# Designing an antibody Fv against CspA

The target is cold shock-like protein CspA from Legionellaceae: MQTGTVIRFNKIKGYGFISENSTGKEIFVHFSNVQSEGYKELKEGQRVNYVLKQGERGEFATQVSIIL

The starting Fv, numbered sequentially along each chain, is: VH: QVQLQESGPGLVKPSETLSLTCTVSGGSVSSRYYDYGWIRQPPGKGLEWIGSILAIYYIEYNPSLKSRVTISVDTSKNQFSLKMNSMTAADTAVYYCARDDDDLLRKSPKGGKQKDNYWGQGTLVTVSS VL: QSALTQPPSVSGAPGQRVAISCTGSSANISDDNGVHWYQQLPRTAPKLLIYGGSNRASGVPDRFSGSQSGTSASLVITGLQPEDEADYFCQSIDSKERVLVFGTGTKVTVL

Every structure and outcome here comes from a model's prediction, not from measurement.

## The Lys13 loop and its surroundings

Problem: What does heavy L105I + light I93K, in the two CDR3 loops, do to the starting design?

Solution: The variant ranks about level. Heavy Ile105 keeps target Tyr15 but loses target Arg8, while light Lys93 adds a hydrogen bond to the target's Lys13 backbone. Gains and losses may cancel. The parent, our best design so far, changes only when a variant outranks it.

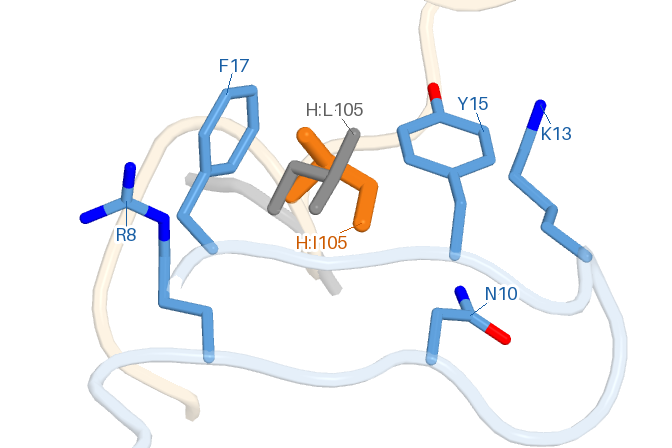
Heavy L105I near target Arg8 and Tyr15, with the old side chain gray, the new one orange and target residues blue. Throughout, dashed lines are the polar contacts of just the one model drawn; a bond that most other predictions lack is treated as absent in the text.

Problem: How does heavy D102S + light R98K fare in the same loops?

Solution: Predicted binding is essentially unchanged. Heavy Ser102 gives up a salt bridge to target Lys13, and light Lys98 loses target Tyr39 and Lys40. New backbone hydrogen bonds from neighboring CDR-H3 residues may compensate.

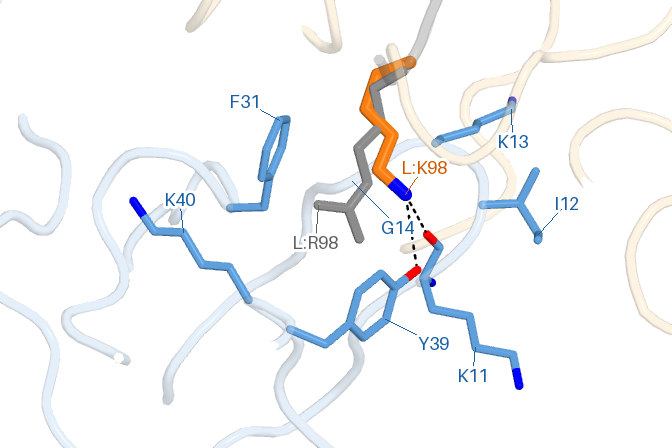
Light R98K near target Lys11, Phe31, Tyr39 and Lys40.

Problem: What about heavy E60K + L104I, in CDR-H2 and CDR-H3?

Solution: The calculation is indifferent. Heavy Lys60 loses the glutamate's hydrogen bond to target His30, while heavy Ile104 rests on target Asn10 as leucine did. That bond appears dispensable here.

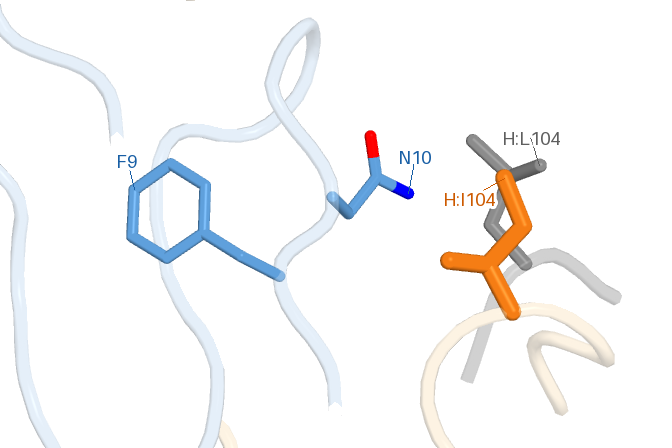
Heavy L104I beside target Phe9 and Asn10.

Problem: What happens with heavy E60M + light N33L, the latter in CDR-L1?

Solution: This variant is predicted to bind worse. The bond to target His30 goes again, as does light Asn33's packing on target Ile12. Since the previous variant tolerates losing that bond, suspicion falls on the light substitution, though neither is tested alone.

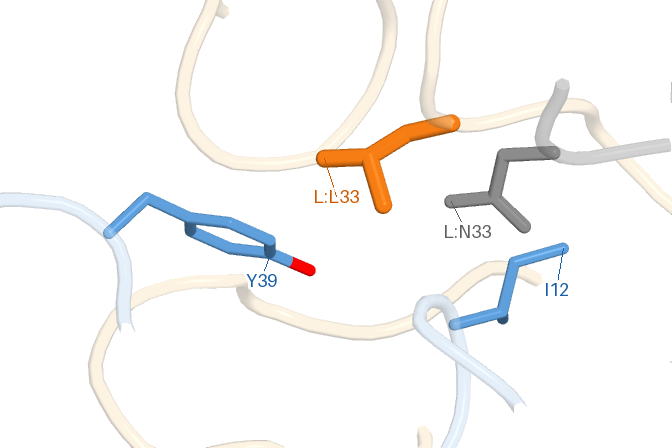
Light N33L near target Ile12 and Tyr39.

Problem: How does heavy D102E + L104R, both in CDR-H3, compare?

Solution: It ranks higher and becomes the parent. Heavy Glu102 trades the aspartate's salt bridge for backbone hydrogen bonds with target Asn10 and Lys13, and its longer side chain reaches target Tyr15. Heavy Arg104 has no stable contact, so glutamate is the likelier contributor, though the pairing leaves that unproven.

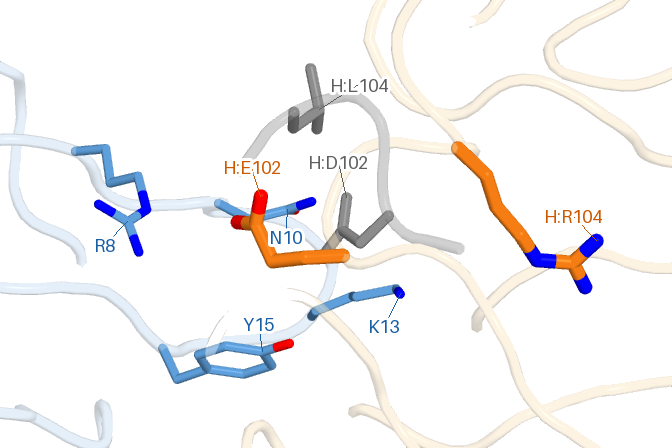
Heavy D102E + L104R near target Arg8, Asn10, Lys13 and Tyr15.

## The aromatic face and its rim

Problem: What follows from heavy Y57E + R104I, in CDR-H2 and CDR-H3?

Solution: The pair is computed to be unfavorable. Heavy Tyr57 lies against target Phe17, Phe28, Arg57 and Gly58, whereas glutamate keeps only Phe28. Heavy Ile104 picks up target Tyr15 and Phe17, apparently too little to offset replacing a broad ring with a charge.

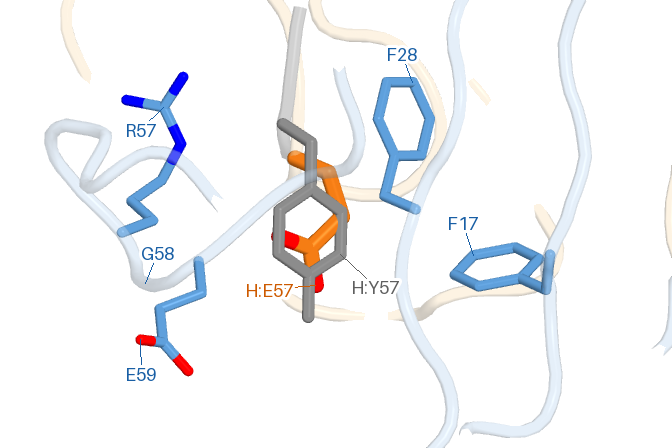
Heavy Y57E by target Phe17, Phe28 and Arg57.

Problem: Where does heavy D100Y + light R98M, one in each CDR3, rank?

Solution: It ranks far lower. In the parent, heavy Asp100 pairs with target Lys13, and light Arg98 hydrogen-bonds to target Tyr39 and the backbone of Lys11 and Lys40. Removing both charges may undo this polar network, but the variant's pose is too uncertain to say.

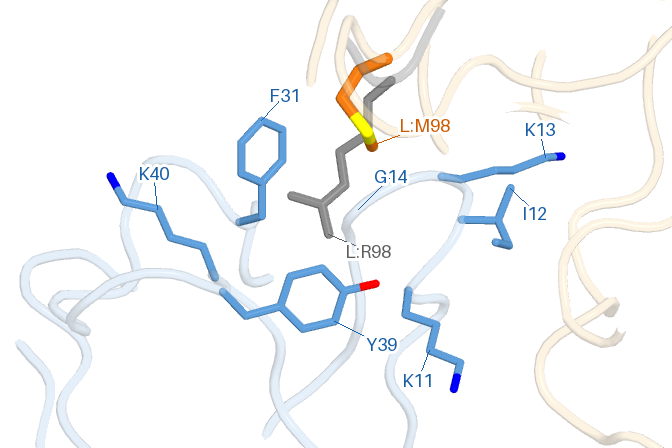
Light R98M with target Lys11, Phe31, Tyr39 and Lys40.

Problem: What is the effect of heavy Y58L + R106K, in CDR-H2 and CDR-H3?

Solution: The calculation disfavors it. Heavy Tyr58 spans target Phe28 and His30, but leucine reaches only His30, plausibly leaving Phe28 less covered. Heavy position 106 hardly engages the target with either side chain.

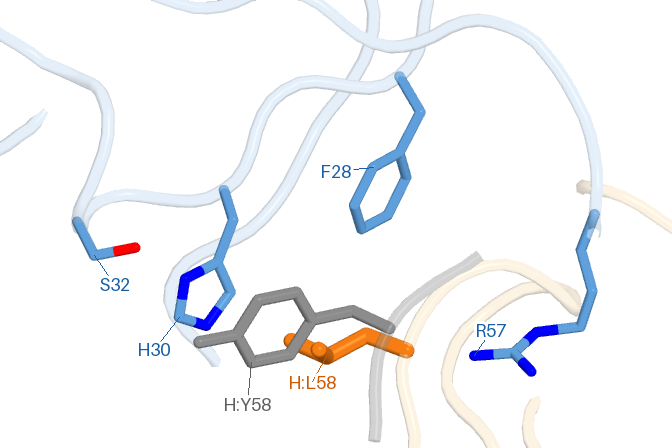
Heavy Y58L near target Phe28 and His30.

Problem: How does heavy D35W + A55W, in CDR-H1 and CDR-H2, turn out?

Solution: Predicted binding is worse. Heavy Trp35 still contacts target Lys13 and Tyr15 but cannot form the aspartate's salt bridge. Heavy Trp55 reaches target Phe17 and Phe28, while heavy Tyr57 loses Phe17 and heavy Ile59 loses target Arg57. The added bulk may displace useful neighbors.

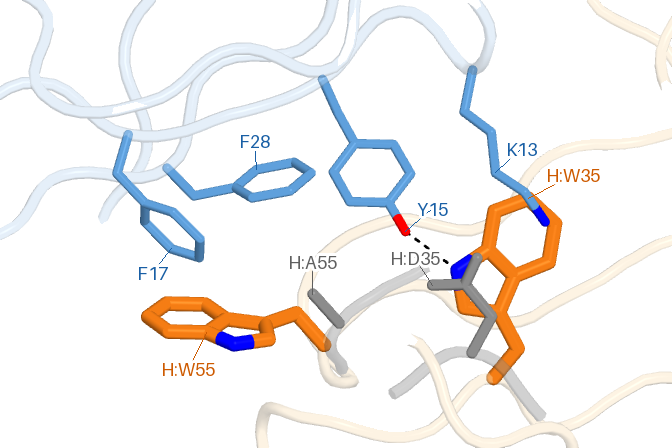
Heavy D35W + A55W against target Lys13, Tyr15, Phe17 and Phe28.

Problem: What does heavy Y57F + D103N, in CDR-H2 and CDR-H3, change?

Solution: The ranking barely moves. Heavy Phe57 keeps the packing on target Phe17 and Phe28, suggesting that the ring matters more than the hydroxyl. Heavy Asp103 only grazes target Asn10, so it has little to lose.

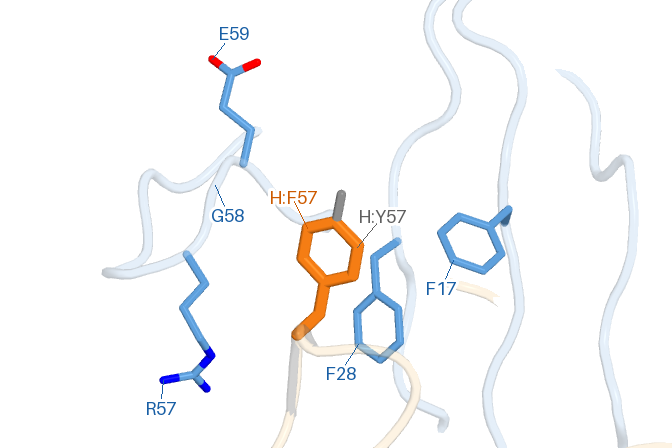
Heavy Y57F by target Phe17, Phe28 and Arg57.

## CDR-H2 and the Arg57 loop

Problem: How does heavy I56F + Y58M, both in CDR-H2, perform?

Solution: It is predicted to bind better and becomes the parent. Heavy Phe56 keeps the packing and backbone hydrogen bond with target Arg57. Flexible heavy Met58, unlike leucine, covers both target Phe28 and His30. With the partners unchanged, contacts alone do not explain the gain, though a ring can suit arginine's flat, charged tip.

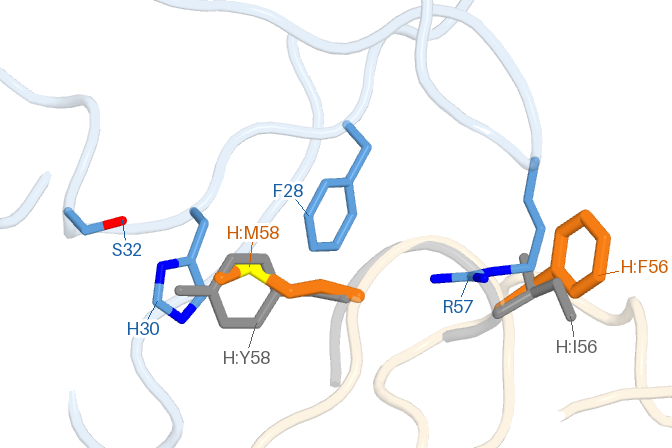
Heavy I56F + Y58M near target Phe28, His30 and Arg57.

Problem: What comes of heavy I59S + R104I, in CDR-H2 and CDR-H3?

Solution: The calculation favors it, and both substitutions carry forward. Heavy Ser59 replaces packing on target Arg57 with a hydrogen bond, and heavy framework Val73 now meets that arginine, although heavy Tyr57 loses its backbone bond to it. Heavy Ile104 makes no lasting contact, but removing a positive charge near a basic surface could also help.

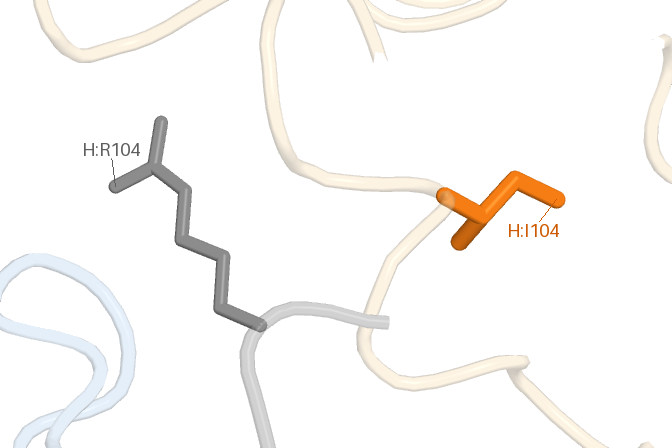
Heavy R104I, with the old binder overlaid on the new pose and no target residue close enough to draw.

Problem: How does this parent respond to heavy Y57E + light L100E, the latter in CDR-L3?

Solution: The variant is predicted to bind far worse. The pose shifts, and heavy Glu57 leaves target Phe17 and Phe28 for a salt bridge with target Lys53. Light position 100 has no stable contact before or after, which points toward the lost ring.

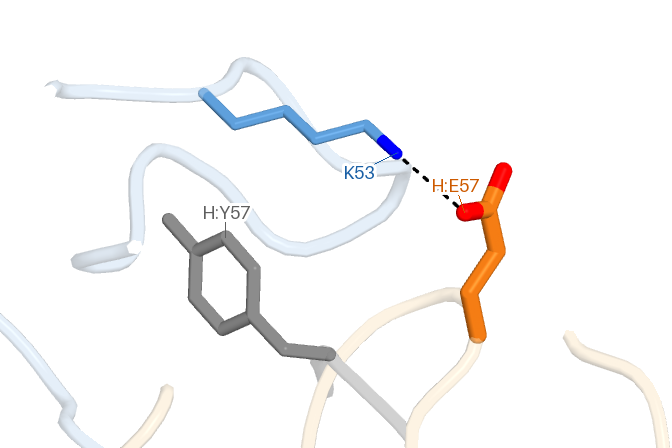
Heavy Y57E near target Lys53, with the old binder overlaid on the new pose.

Problem: And heavy Y57E + K110G, the latter in CDR-H3?

Solution: This pair is strongly disfavored by the calculation. The binder moves, placing heavy Glu57 near the like charge of target Glu56 and pulling heavy Ala55 off target Tyr15 and Phe17. Heavy position 110 holds no steady contact in either form.

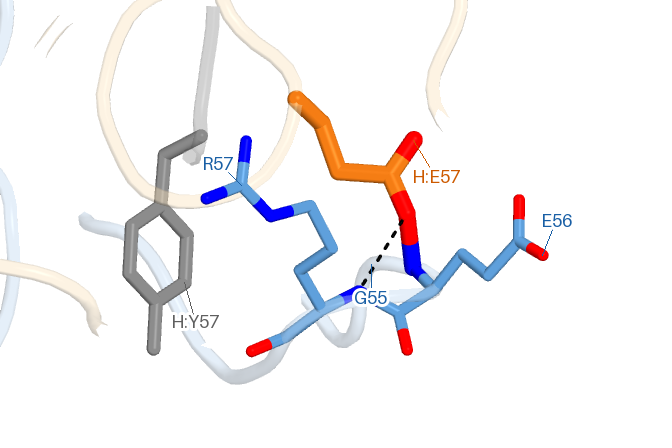
Heavy Y57E near target Glu56 and Arg57, with the old binder overlaid on the new pose.

Problem: What about heavy Y57E + light I93T, the latter in CDR-L3?

Solution: It ranks far lower. In a shifted pose, heavy Glu57 hydrogen-bonds to the backbone of target Glu56 and Arg57 but sits close to Glu56's negative charge. The smaller light Thr93 keeps target Ile12 and loses Lys13.

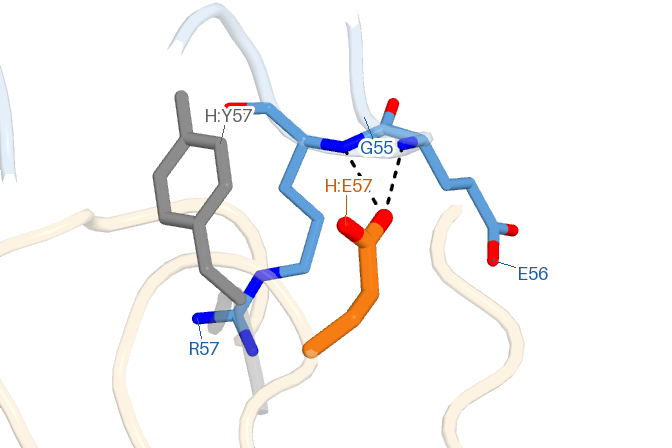
Heavy Y57E near target Gly55, Glu56 and Arg57, with the old binder overlaid on the new pose.

Problem: What does heavy A55G + Y57E do within CDR-H2?

Solution: It is computed to be unfavorable. Heavy Gly55 lacks the methyl group that packs on target Tyr15 and Phe17, and heavy Glu57 retains only target Phe28. Both substitutions thin the cover over the aromatic face.

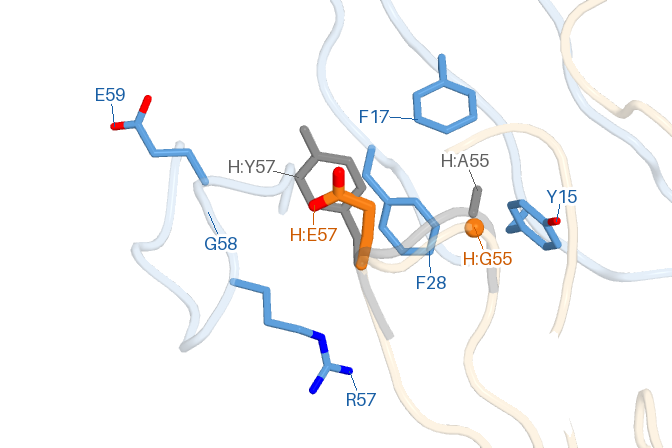
Heavy A55G + Y57E by target Tyr15, Phe17 and Phe28.

## What CspA wants from a binder

The best design carries heavy I56F + Y58M + I59S + D102E + L104I. It ranks far above the start, with a moderately confident predicted interface: VH: QVQLQESGPGLVKPSETLSLTCTVSGGSVSSRYYDYGWIRQPPGKGLEWIGSILAFYMSEYNPSLKSRVTISVDTSKNQFSLKMNSMTAADTAVYYCARDDEDILRKSPKGGKQKDNYWGQGTLVTVSS VL: QSALTQPPSVSGAPGQRVAISCTGSSANISDDNGVHWYQQLPRTAPKLLIYGGSNRASGVPDRFSGSQSGTSASLVITGLQPEDEADYFCQSIDSKERVLVFGTGTKVTVL

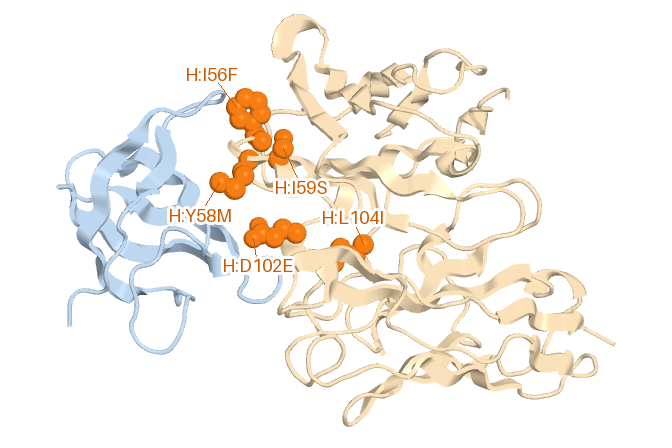
The final complex, with the target pale blue, the binder pale orange and side chains that differ from the start as orange spheres.

The predictions favor covering target Tyr15, Phe17, Phe28 and His30 with heavy CDR-H2: a small alanine at 55, an aromatic ring at 57 and a methionine at 58 that spans Phe28 and His30. Around target Arg57, they favor heavy Phe56 and a hydrogen-bonding heavy Ser59. Substitutions come in pairs throughout, so individual credit is an inference.

At the rim, the favored design matches charges. Heavy Asp35 pairs with target Lys13, heavy Glu102 now with target Arg8, heavy Arg32 with target Glu26, and light Asp32 with target Lys11. Light Asn33 and Ile93 pack on target Ile12, and light Arg98 on target Phe31.

Above all, the predictions argue against glutamate at heavy 57, which ranks lower with every partner tried. They also disfavor removing the charges of heavy Asp100 and light Arg98 together, tryptophans at both heavy 35 and 55, and the variants with leucine at heavy 58 or light 33.